# Tuning an antibody Fv against a DUF721 protein

The target is a DUF721 domain-containing protein from the unclassified Parcubacteria group, and the sequence here may be just one domain of it. The binding site spans helices, strands and loops, mixing charged side chains with small hydrophobic patches.

Target sequence: MLRSLTPDLNRLIRRLNLFEKIEERRVLKKTEAVLAELAGADRISSLKVRPLSCKKGVLLIWCEDSSTAHYLKSNEGRIKNAARVERVRYIS

The binder is an antibody Fv, a pair of heavy-chain and light-chain variable domains.

Starting design: VH: EVQLVESGGGLIQPGGSLRLSCVVSGFTVSRYYMSWIRQAPGKGLEWVSVIRTNGRTDYADSVKGRFTISRDSSQNTLYLQMNSLRAEDTAVYYCAREFFNKMAWGQGTLVTVSS VL: DIQMTQSPSPLSASVGDRVTITCQASQDIIFYLNWYQQKPGKAPKLLIHDADTLEAGVPSRFSGSGSGTDFTFTISSLQPEDIATYYCQQVLSVRITFGGGTKVEIK

Predicted complex (target, then binder):
Amino acid sequence: MLRSLTPDLNRLIRRLNLFEKIEERRVLKKTEAVLAELAGADRISSLKVRPLSCKKGVLLIWCEDSSTAHYLKSNEGRIKNAARVERVRYIS
Amino acid sequence: EVQLVESGGGLIQPGGSLRLSCVVSGFTVSRYYMSWIRQAPGKGLEWVSVIRTNGRTDYADSVKGRFTISRDSSQNTLYLQMNSLRAEDTAVYYCAREFFNKMAWGQGTLVTVSS
Amino acid sequence: DIQMTQSPSPLSASVGDRVTITCQASQDIIFYLNWYQQKPGKAPKLLIHDADTLEAGVPSRFSGSGSGTDFTFTISSLQPEDIATYYCQQVLSVRITFGGGTKVEIK
Repeated sequence: MLRSLTPDLNRLIRRLNLFEKIEERRVLKKTEAVLAELAGADRISSLKVRPLSCKKGVLLIWCEDSSTAHYLKSNEGRIKNAARVERVRYIS
Repeated sequence: EVQLVESGGGLIQPGGSLRLSCVVSGFTVSRYYMSWIRQAPGKGLEWVSVIRTNGRTDYADSVKGRFTISRDSSQNTLYLQMNSLRAEDTAVYYCAREFFNKMAWGQGTLVTVSS
Repeated sequence: DIQMTQSPSPLSASVGDRVTITCQASQDIIFYLNWYQQKPGKAPKLLIHDADTLEAGVPSRFSGSGSGTDFTFTISSLQPEDIATYYCQQVLSVRITFGGGTKVEIK
């Protein structure tokens, strides 16, 4: 009688999905914290940004305008290091 | 210390106009997103308008075309010009500052639109 | 606009009860949701930002959870001073919006 592996695989997939959601939340919150610190240090009182997702090591950040995106790009090393991500993508 | 103080509320007839003021201290009004939020007596909170750091504005559909948000950096003051007032505009009007998902609120000023 | 549906309203509970308030967004707001407490004649007081981060000085009996579209605010043991109206607020959009409020009363 062949034993089904589907229940065990489904449990593993659910555990992996939960881990990815927890890790994504950590990345997004850490990104927000770093950006707030940068804004304070550079006396930029308000950056309008929203970390949106982190999938497959790519952090997606919405920026209000191109000057905001340019500022984040020039500080990308700080973002990558703090959030421990491979790439950052900026959209507006 | 961050403080926001609203004024200019009062009793006005329907169709009338009022200008609300919010004098801020502890920060520069033009450096933050600034909003007006209102609350009708016994009702919930309703966003009214925002002015962004670059000066662009946005409005709730219920007030668009009648209300104008503005600011004066030299006086560190946010304004709400309210025209063509209606009974449903009766509310406490709060001034608020946004910084990274957090808002700081004033204590509000009451506007009553009644015949 | 992002609509926020808040329940229950109103809510009646006894001192010491666990109180749960829910907020549902009309679209995914990630974790960009705040919880406020408002007492009569006062401005709203921020208790929790970004779904689950408790503000300084807020008692630990208050907590928040959730992500995406479904969020929960909990008072683990209701105290008499917790009589107030509670609001959720999404802050993903520049056009911020609020839940309808939950008035918490002691029975």

Residues are numbered sequentially along each chain, not by an antibody scheme. However plausible they look, all structures and binding effects here are computed rather than measured.

1. Is the binder weaker or stronger with heavy-chain Y33F and E98R? In the starting design, Y33 rests against target K48 and E64 and hydrogen-bonds to E64, while E98 forms salt bridges with target K48 and R50. The prediction is weaker, so the start remains the running best. Those polar links vanish, F33 shifts to target S46 and L47, and R98 brings positive charge near target R50. Either change could be responsible, and a new salt bridge from heavy-chain R56 to target E64 apparently cannot compensate.

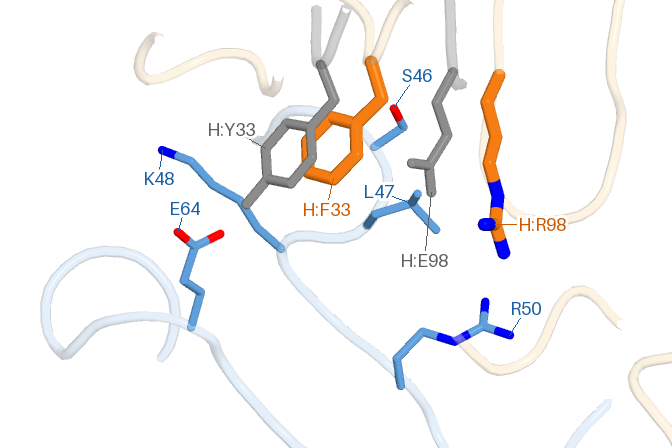
Heavy-chain Y33F and E98R beside target S46, L47, K48, R50 and E64, with old side chains gray, new ones orange and target residues blue. These views use one predicted model apiece and draw its polar contacts as dashes; some don't hold up in repeat predictions, and the text doesn't count them.

2. Are heavy-chain F100D and light-chain V91P a good or bad idea for binding? F100 nestles against target L35, A36 and L47, and the V91 backbone hydrogen-bonds to target R50. A bad idea: predicted binding drops, and both are discarded. P91 keeps the backbone bond, but D100 loses the packing and sits near the similarly negative target E32. That looks like the likelier cause, although neither change is tested alone.

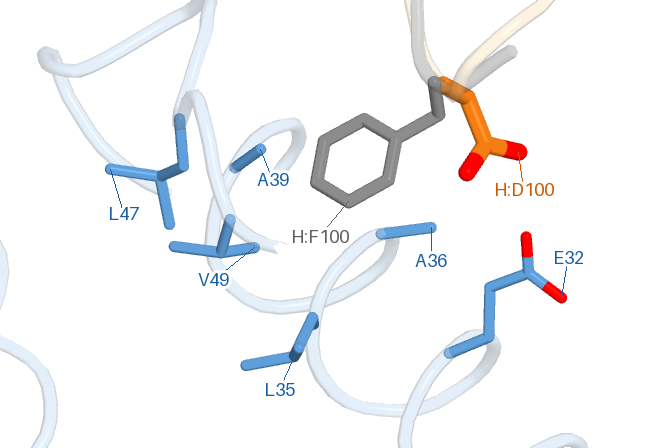
Heavy-chain F100D with target E32, L35, A36, A39, L47 and V49.

3. Does light-chain A51P, at a CDR-L2 position that only grazes target R25, disrupt association? Yes, modelled association suffers, so alanine stays. Proline is just as marginal a contact, but light-chain F31 no longer leans on R25. The rigid proline backbone may disturb how the neighboring loops sit.

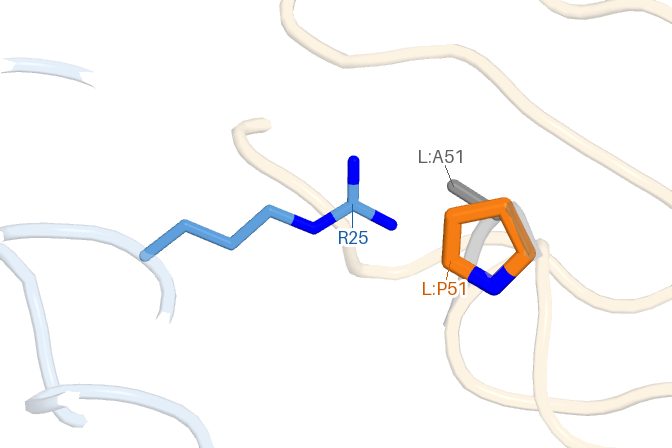
Light-chain A51P next to target R25.

4. Is the design with heavy-chain T53G and light-chain S93G worth pursuing? T53, in CDR-H2, just brushes target S46, and S93, in CDR-L3, has no lasting target contact. Yes, it is predicted to bind better and becomes the running best. The G93 backbone now hydrogen-bonds to target K48, heavy-chain Y33 gains packing against target S46 and L47, and heavy-chain R31 trades packing on target S45 for a backbone hydrogen bond. Small, flexible glycines may let the loops settle closer, though the credit cannot be divided between them.

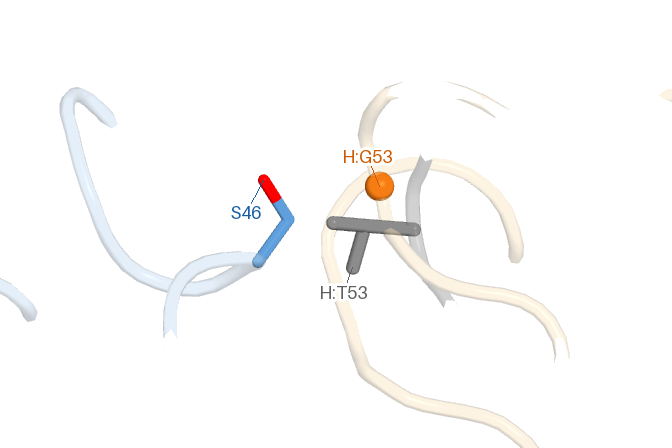
Heavy-chain T53G beside target S46.

5. Does light-chain F31G make the binder less effective? This CDR-L1 ring lies across target R25, L28 and K29 on a helix. Yes, it is computed to be less effective, and F31 is retained. Glycine scarcely reaches R25, and the backbone hydrogen bonds from light-chain D50 to target K29 and light-chain G66 to target R25 disappear. The ring probably both covers the helix and steadies nearby contacts.

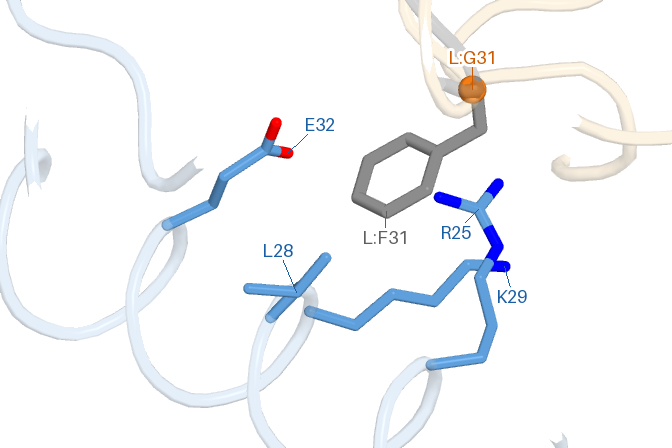
Light-chain F31G with target R25, L28, K29 and E32.

6. Is binding weaker or stronger with light-chain V91Q, where valine holds target R50 through a backbone hydrogen bond? Neither, by the prediction, so the running best stands. Glutamine makes the same bond, as one might expect of a main-chain contact. Elsewhere, heavy-chain F100 takes over packing on target L47 from heavy-chain Y33, and heavy-chain R31 loses its bond to target S45.

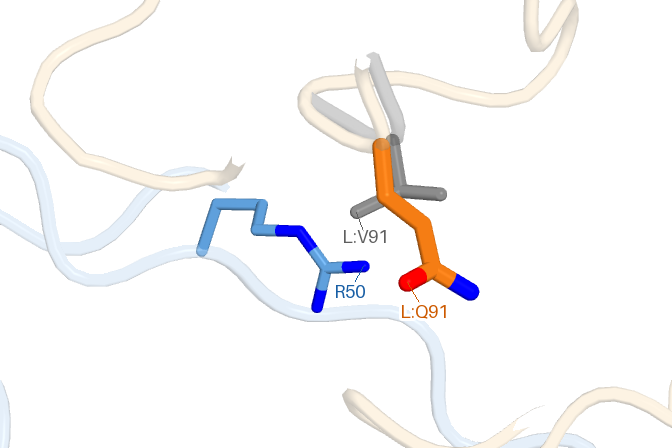
Light-chain V91Q next to target R50.

7. How about light-chain F31W, enlarging the ring that covers target R25, L28 and K29: good idea or bad? Bad, since expected binding falls, and phenylalanine stays. Tryptophan still meets R25 and L28 but not K29, which also loses its bond to the light-chain D50 backbone. Heavy-chain F100 slips off target A39 too. With both glycine and tryptophan faring worse, this spot seems to need a particular size and shape.

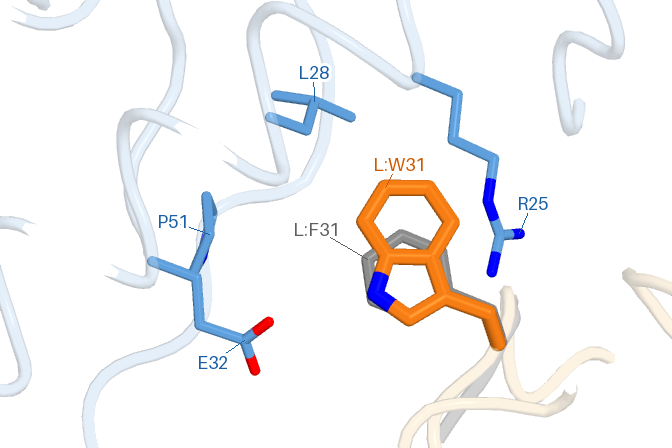
Light-chain F31W with target R25, L28, E32 and P51, the old binder overlaid on the new pose.

8. Does heavy-chain R31L disrupt association? This CDR-H1 arginine touches target D42 and hydrogen-bonds to its backbone, while its own backbone bonds to target S45 and S46. No, predicted association is about the same, and the change is not adopted. Leucine gives up D42 but preserves the bonds to S45 and S46, suggesting that the main chain matters more here than the side chain.

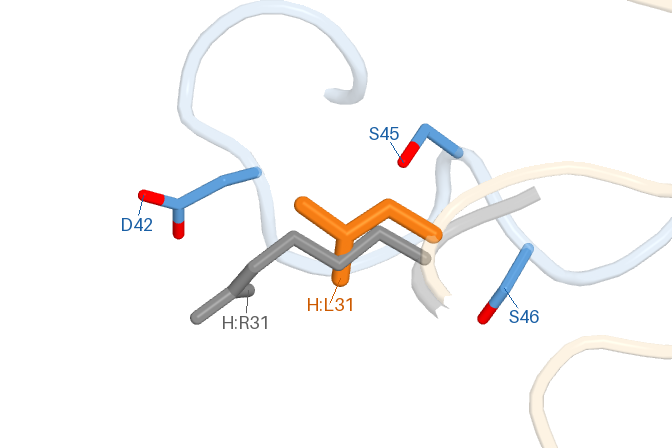
Heavy-chain R31L beside target D42, S45 and S46.

9. Is light-chain A51S worth pursuing, given that alanine hardly contacts target R25? Not for binding, which is essentially unchanged in the model, so A51 remains. The serine hydroxyl does hydrogen-bond to R25. That bond may merely replace one with water, leaving little net gain.

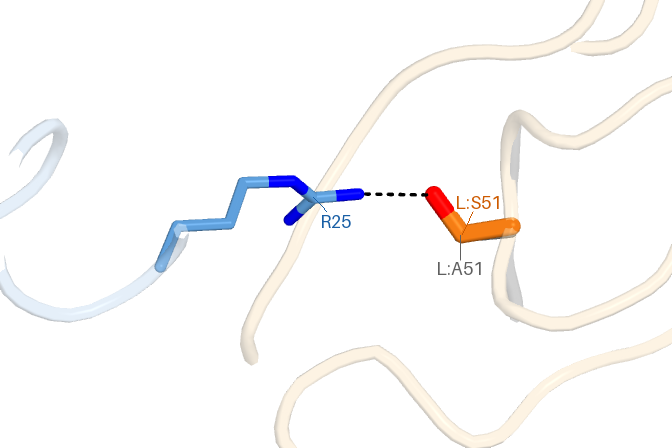
Light-chain A51S next to target R25.

10. Does heavy-chain F99W, at a CDR-H3 ring resting on target A39 and S45, render the binder less effective? No, it is predicted to be about equally effective, and the running best is unchanged. Tryptophan keeps S45 and exchanges A39 for target A36, plausibly an even trade between small hydrophobic surfaces.

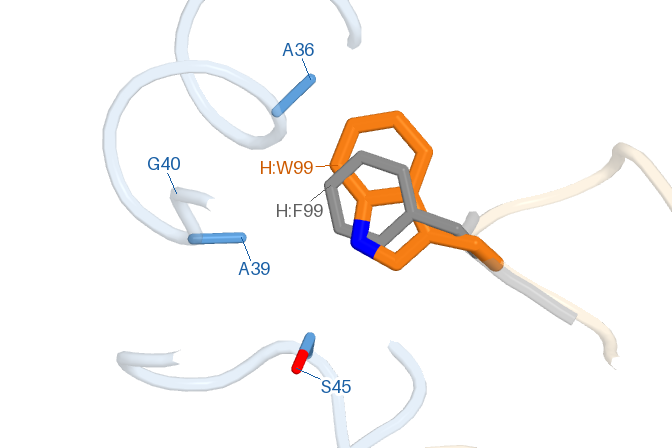
Heavy-chain F99W with target A36, A39, G40 and S45.

11. Weaker or stronger with heavy-chain F99Y, which adds a hydroxyl to that same ring over target A39 and S45? Neither: computed binding holds level, so F99 stays. Tyrosine retains S45 but lets go of A39. All three aromatics reach S45, which may explain why they seem interchangeable.

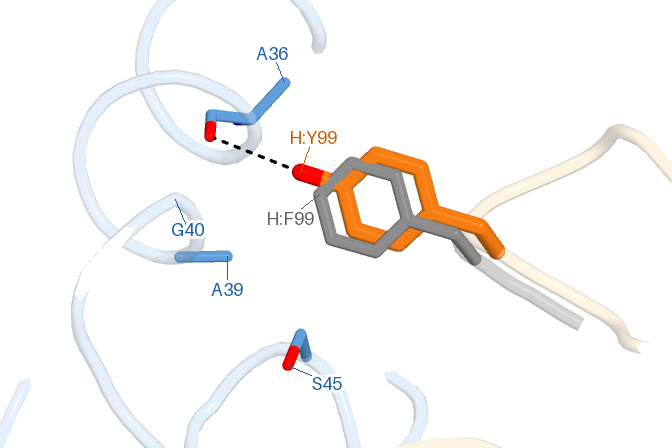
Heavy-chain F99Y with target A36, A39, G40 and S45.

12. Is light-chain I30V, trimming a CDR-L1 side chain that sits against target L52, a good or bad idea? A good one: predicted affinity rises, and this becomes the running best. Valine still contacts L52, and light-chain Y32 now also presses against target P51. Removing one carbon may give the nearby tyrosine room to seat itself more closely on the strand.

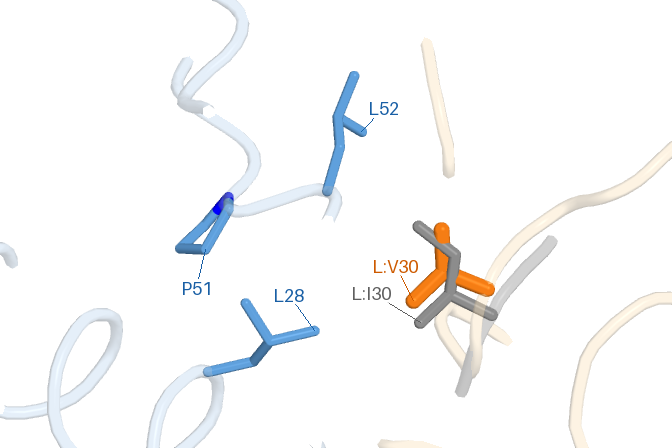
Light-chain I30V beside target L28, P51 and L52.

13. Do light-chain V91N and I96L disrupt association? Both lie in CDR-L3, where the V91 backbone bonds to target R50 and I96 makes no consistent target contact. No, modelled association is largely unaffected, and neither is carried forward. Asparagine preserves the backbone bond and leucine only skims target K48, so the interface seems to notice little difference.

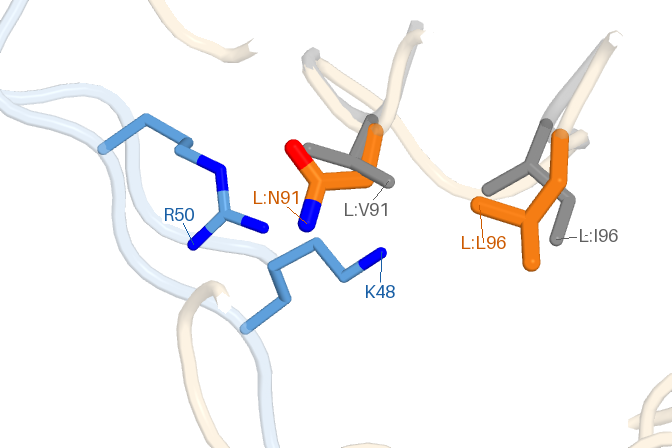
Light-chain V91N and I96L with target K48 and R50.

14. Is the light-chain Y32M design worth pursuing? This CDR-L1 tyrosine lies against target R50 and P51 and hydrogen-bonds to the P51 backbone. No, it is predicted to bind far worse and is set aside. Methionine touches both residues but loses the hydrogen bond. A flexible chain is probably also a poor substitute for a flat, rigid ring against arginine and proline.

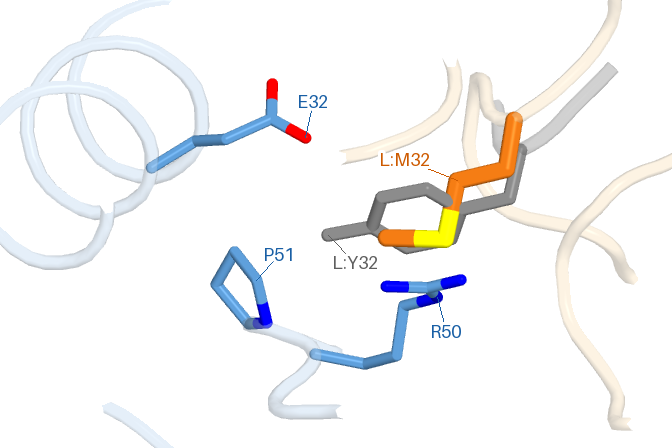
Light-chain Y32M beside target E32, R50 and P51.

15. Does heavy-chain N101V, replacing a CDR-H3 asparagine that hydrogen-bonds to target E32, make the binder less effective? No, it is computed to be more effective and takes over as the running best. Valine loses that bond and makes only glancing contact with target E32 and R50, so the contacts do not explain the gain. One guess is that its branched side chain helps shape the loop.

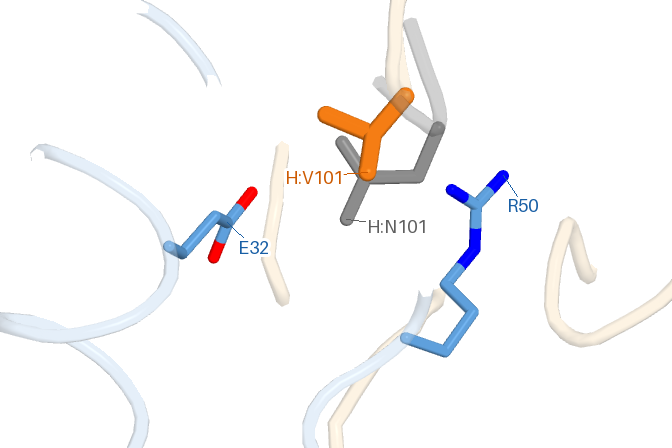
Heavy-chain N101V with target E32 and R50.

16. Is the binder weaker or stronger with light-chain Y32R, in place of the tyrosine that covers target R50 and P51 and bonds to the P51 backbone? Much weaker, the prediction says, so tyrosine stays. Arginine keeps the hydrogen bond and adds a salt bridge to target E32, but it crowds R50 with like charge and loses the P51 packing. Light-chain D50 also loses its backbone bond to target R25. Taken with the methionine result, this points to the missing aromatic ring as the shared problem.

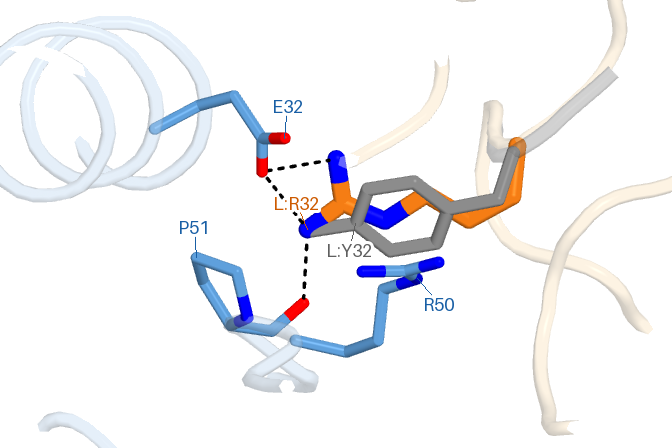
Light-chain Y32R beside target E32, R50 and P51.

17. Good idea or bad: heavy-chain Y32H, at a CDR-H1 tyrosine that leans on target S45? Neither, really. Predicted binding holds steady, and the running best is kept. Histidine only brushes target S45 and S46, which suggests that this tyrosine's packing contributes little.

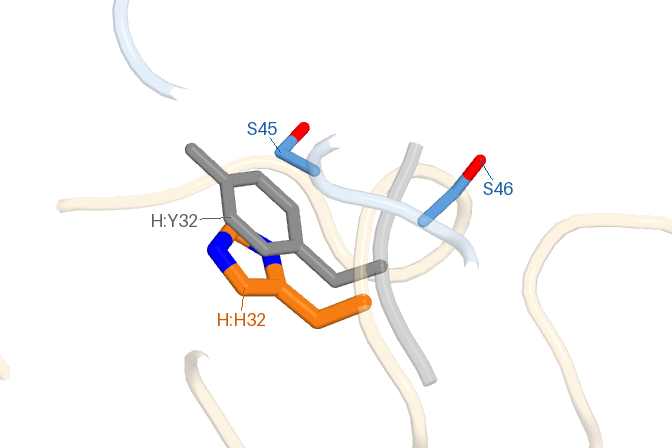
Heavy-chain Y32H with target S45 and S46.

The best design overall is design 15, which carries heavy-chain T53G and N101V with light-chain I30V and S93G. It is predicted to bind far better than the start, and its interface is modelled with confidence.

Final design: VH: EVQLVESGGGLIQPGGSLRLSCVVSGFTVSRYYMSWIRQAPGKGLEWVSVIRGNGRTDYADSVKGRFTISRDSSQNTLYLQMNSLRAEDTAVYYCAREFFVKMAWGQGTLVTVSS VL: DIQMTQSPSPLSASVGDRVTITCQASQDIVFYLNWYQQKPGKAPKLLIHDADTLEAGVPSRFSGSGSGTDFTFTISSLQPEDIATYYCQQVLGVRITFGGGTKVEIK

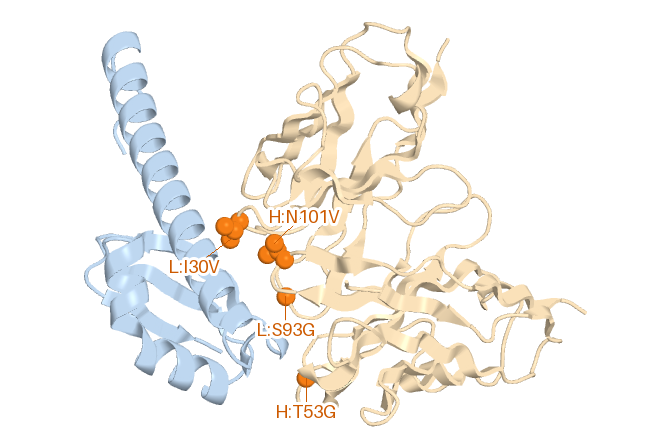
The whole final complex, with the target pale blue, the binder pale orange and side chains that differ from the start as orange spheres.

So what does this target want? The predictions most clearly favor well-fitted aromatics in CDR-L1: light-chain Y32 against target R50 and P51, and light-chain F31 across target R25, L28 and K29. Beside them, valine is preferred to isoleucine at light-chain position 30, against target L52. The model also retains salt bridges from light-chain D52 to target R25 and K29.

On the heavy chain, the predictions favor keeping hydrophobic F100 on target L35, A36 and V49, acidic E98 by target K48, and Y33 bonded to target E64, although each is tested only in a paired change. They also favor valine at heavy-chain 101 and, as a pair, glycines at heavy-chain 53 and light-chain 93, whose backbones end up bonded to target S46 and K48 respectively. Heavy-chain 31, 32 and 99 tolerate the replacements tried.

The things to avoid are losing the light-chain Y32 ring, resizing light-chain F31, putting proline at light-chain 51 and, probably, adding like charges near target R50 or E32. In these predictions, shape and fit appear to count for more than an extra hydrogen bond or salt bridge.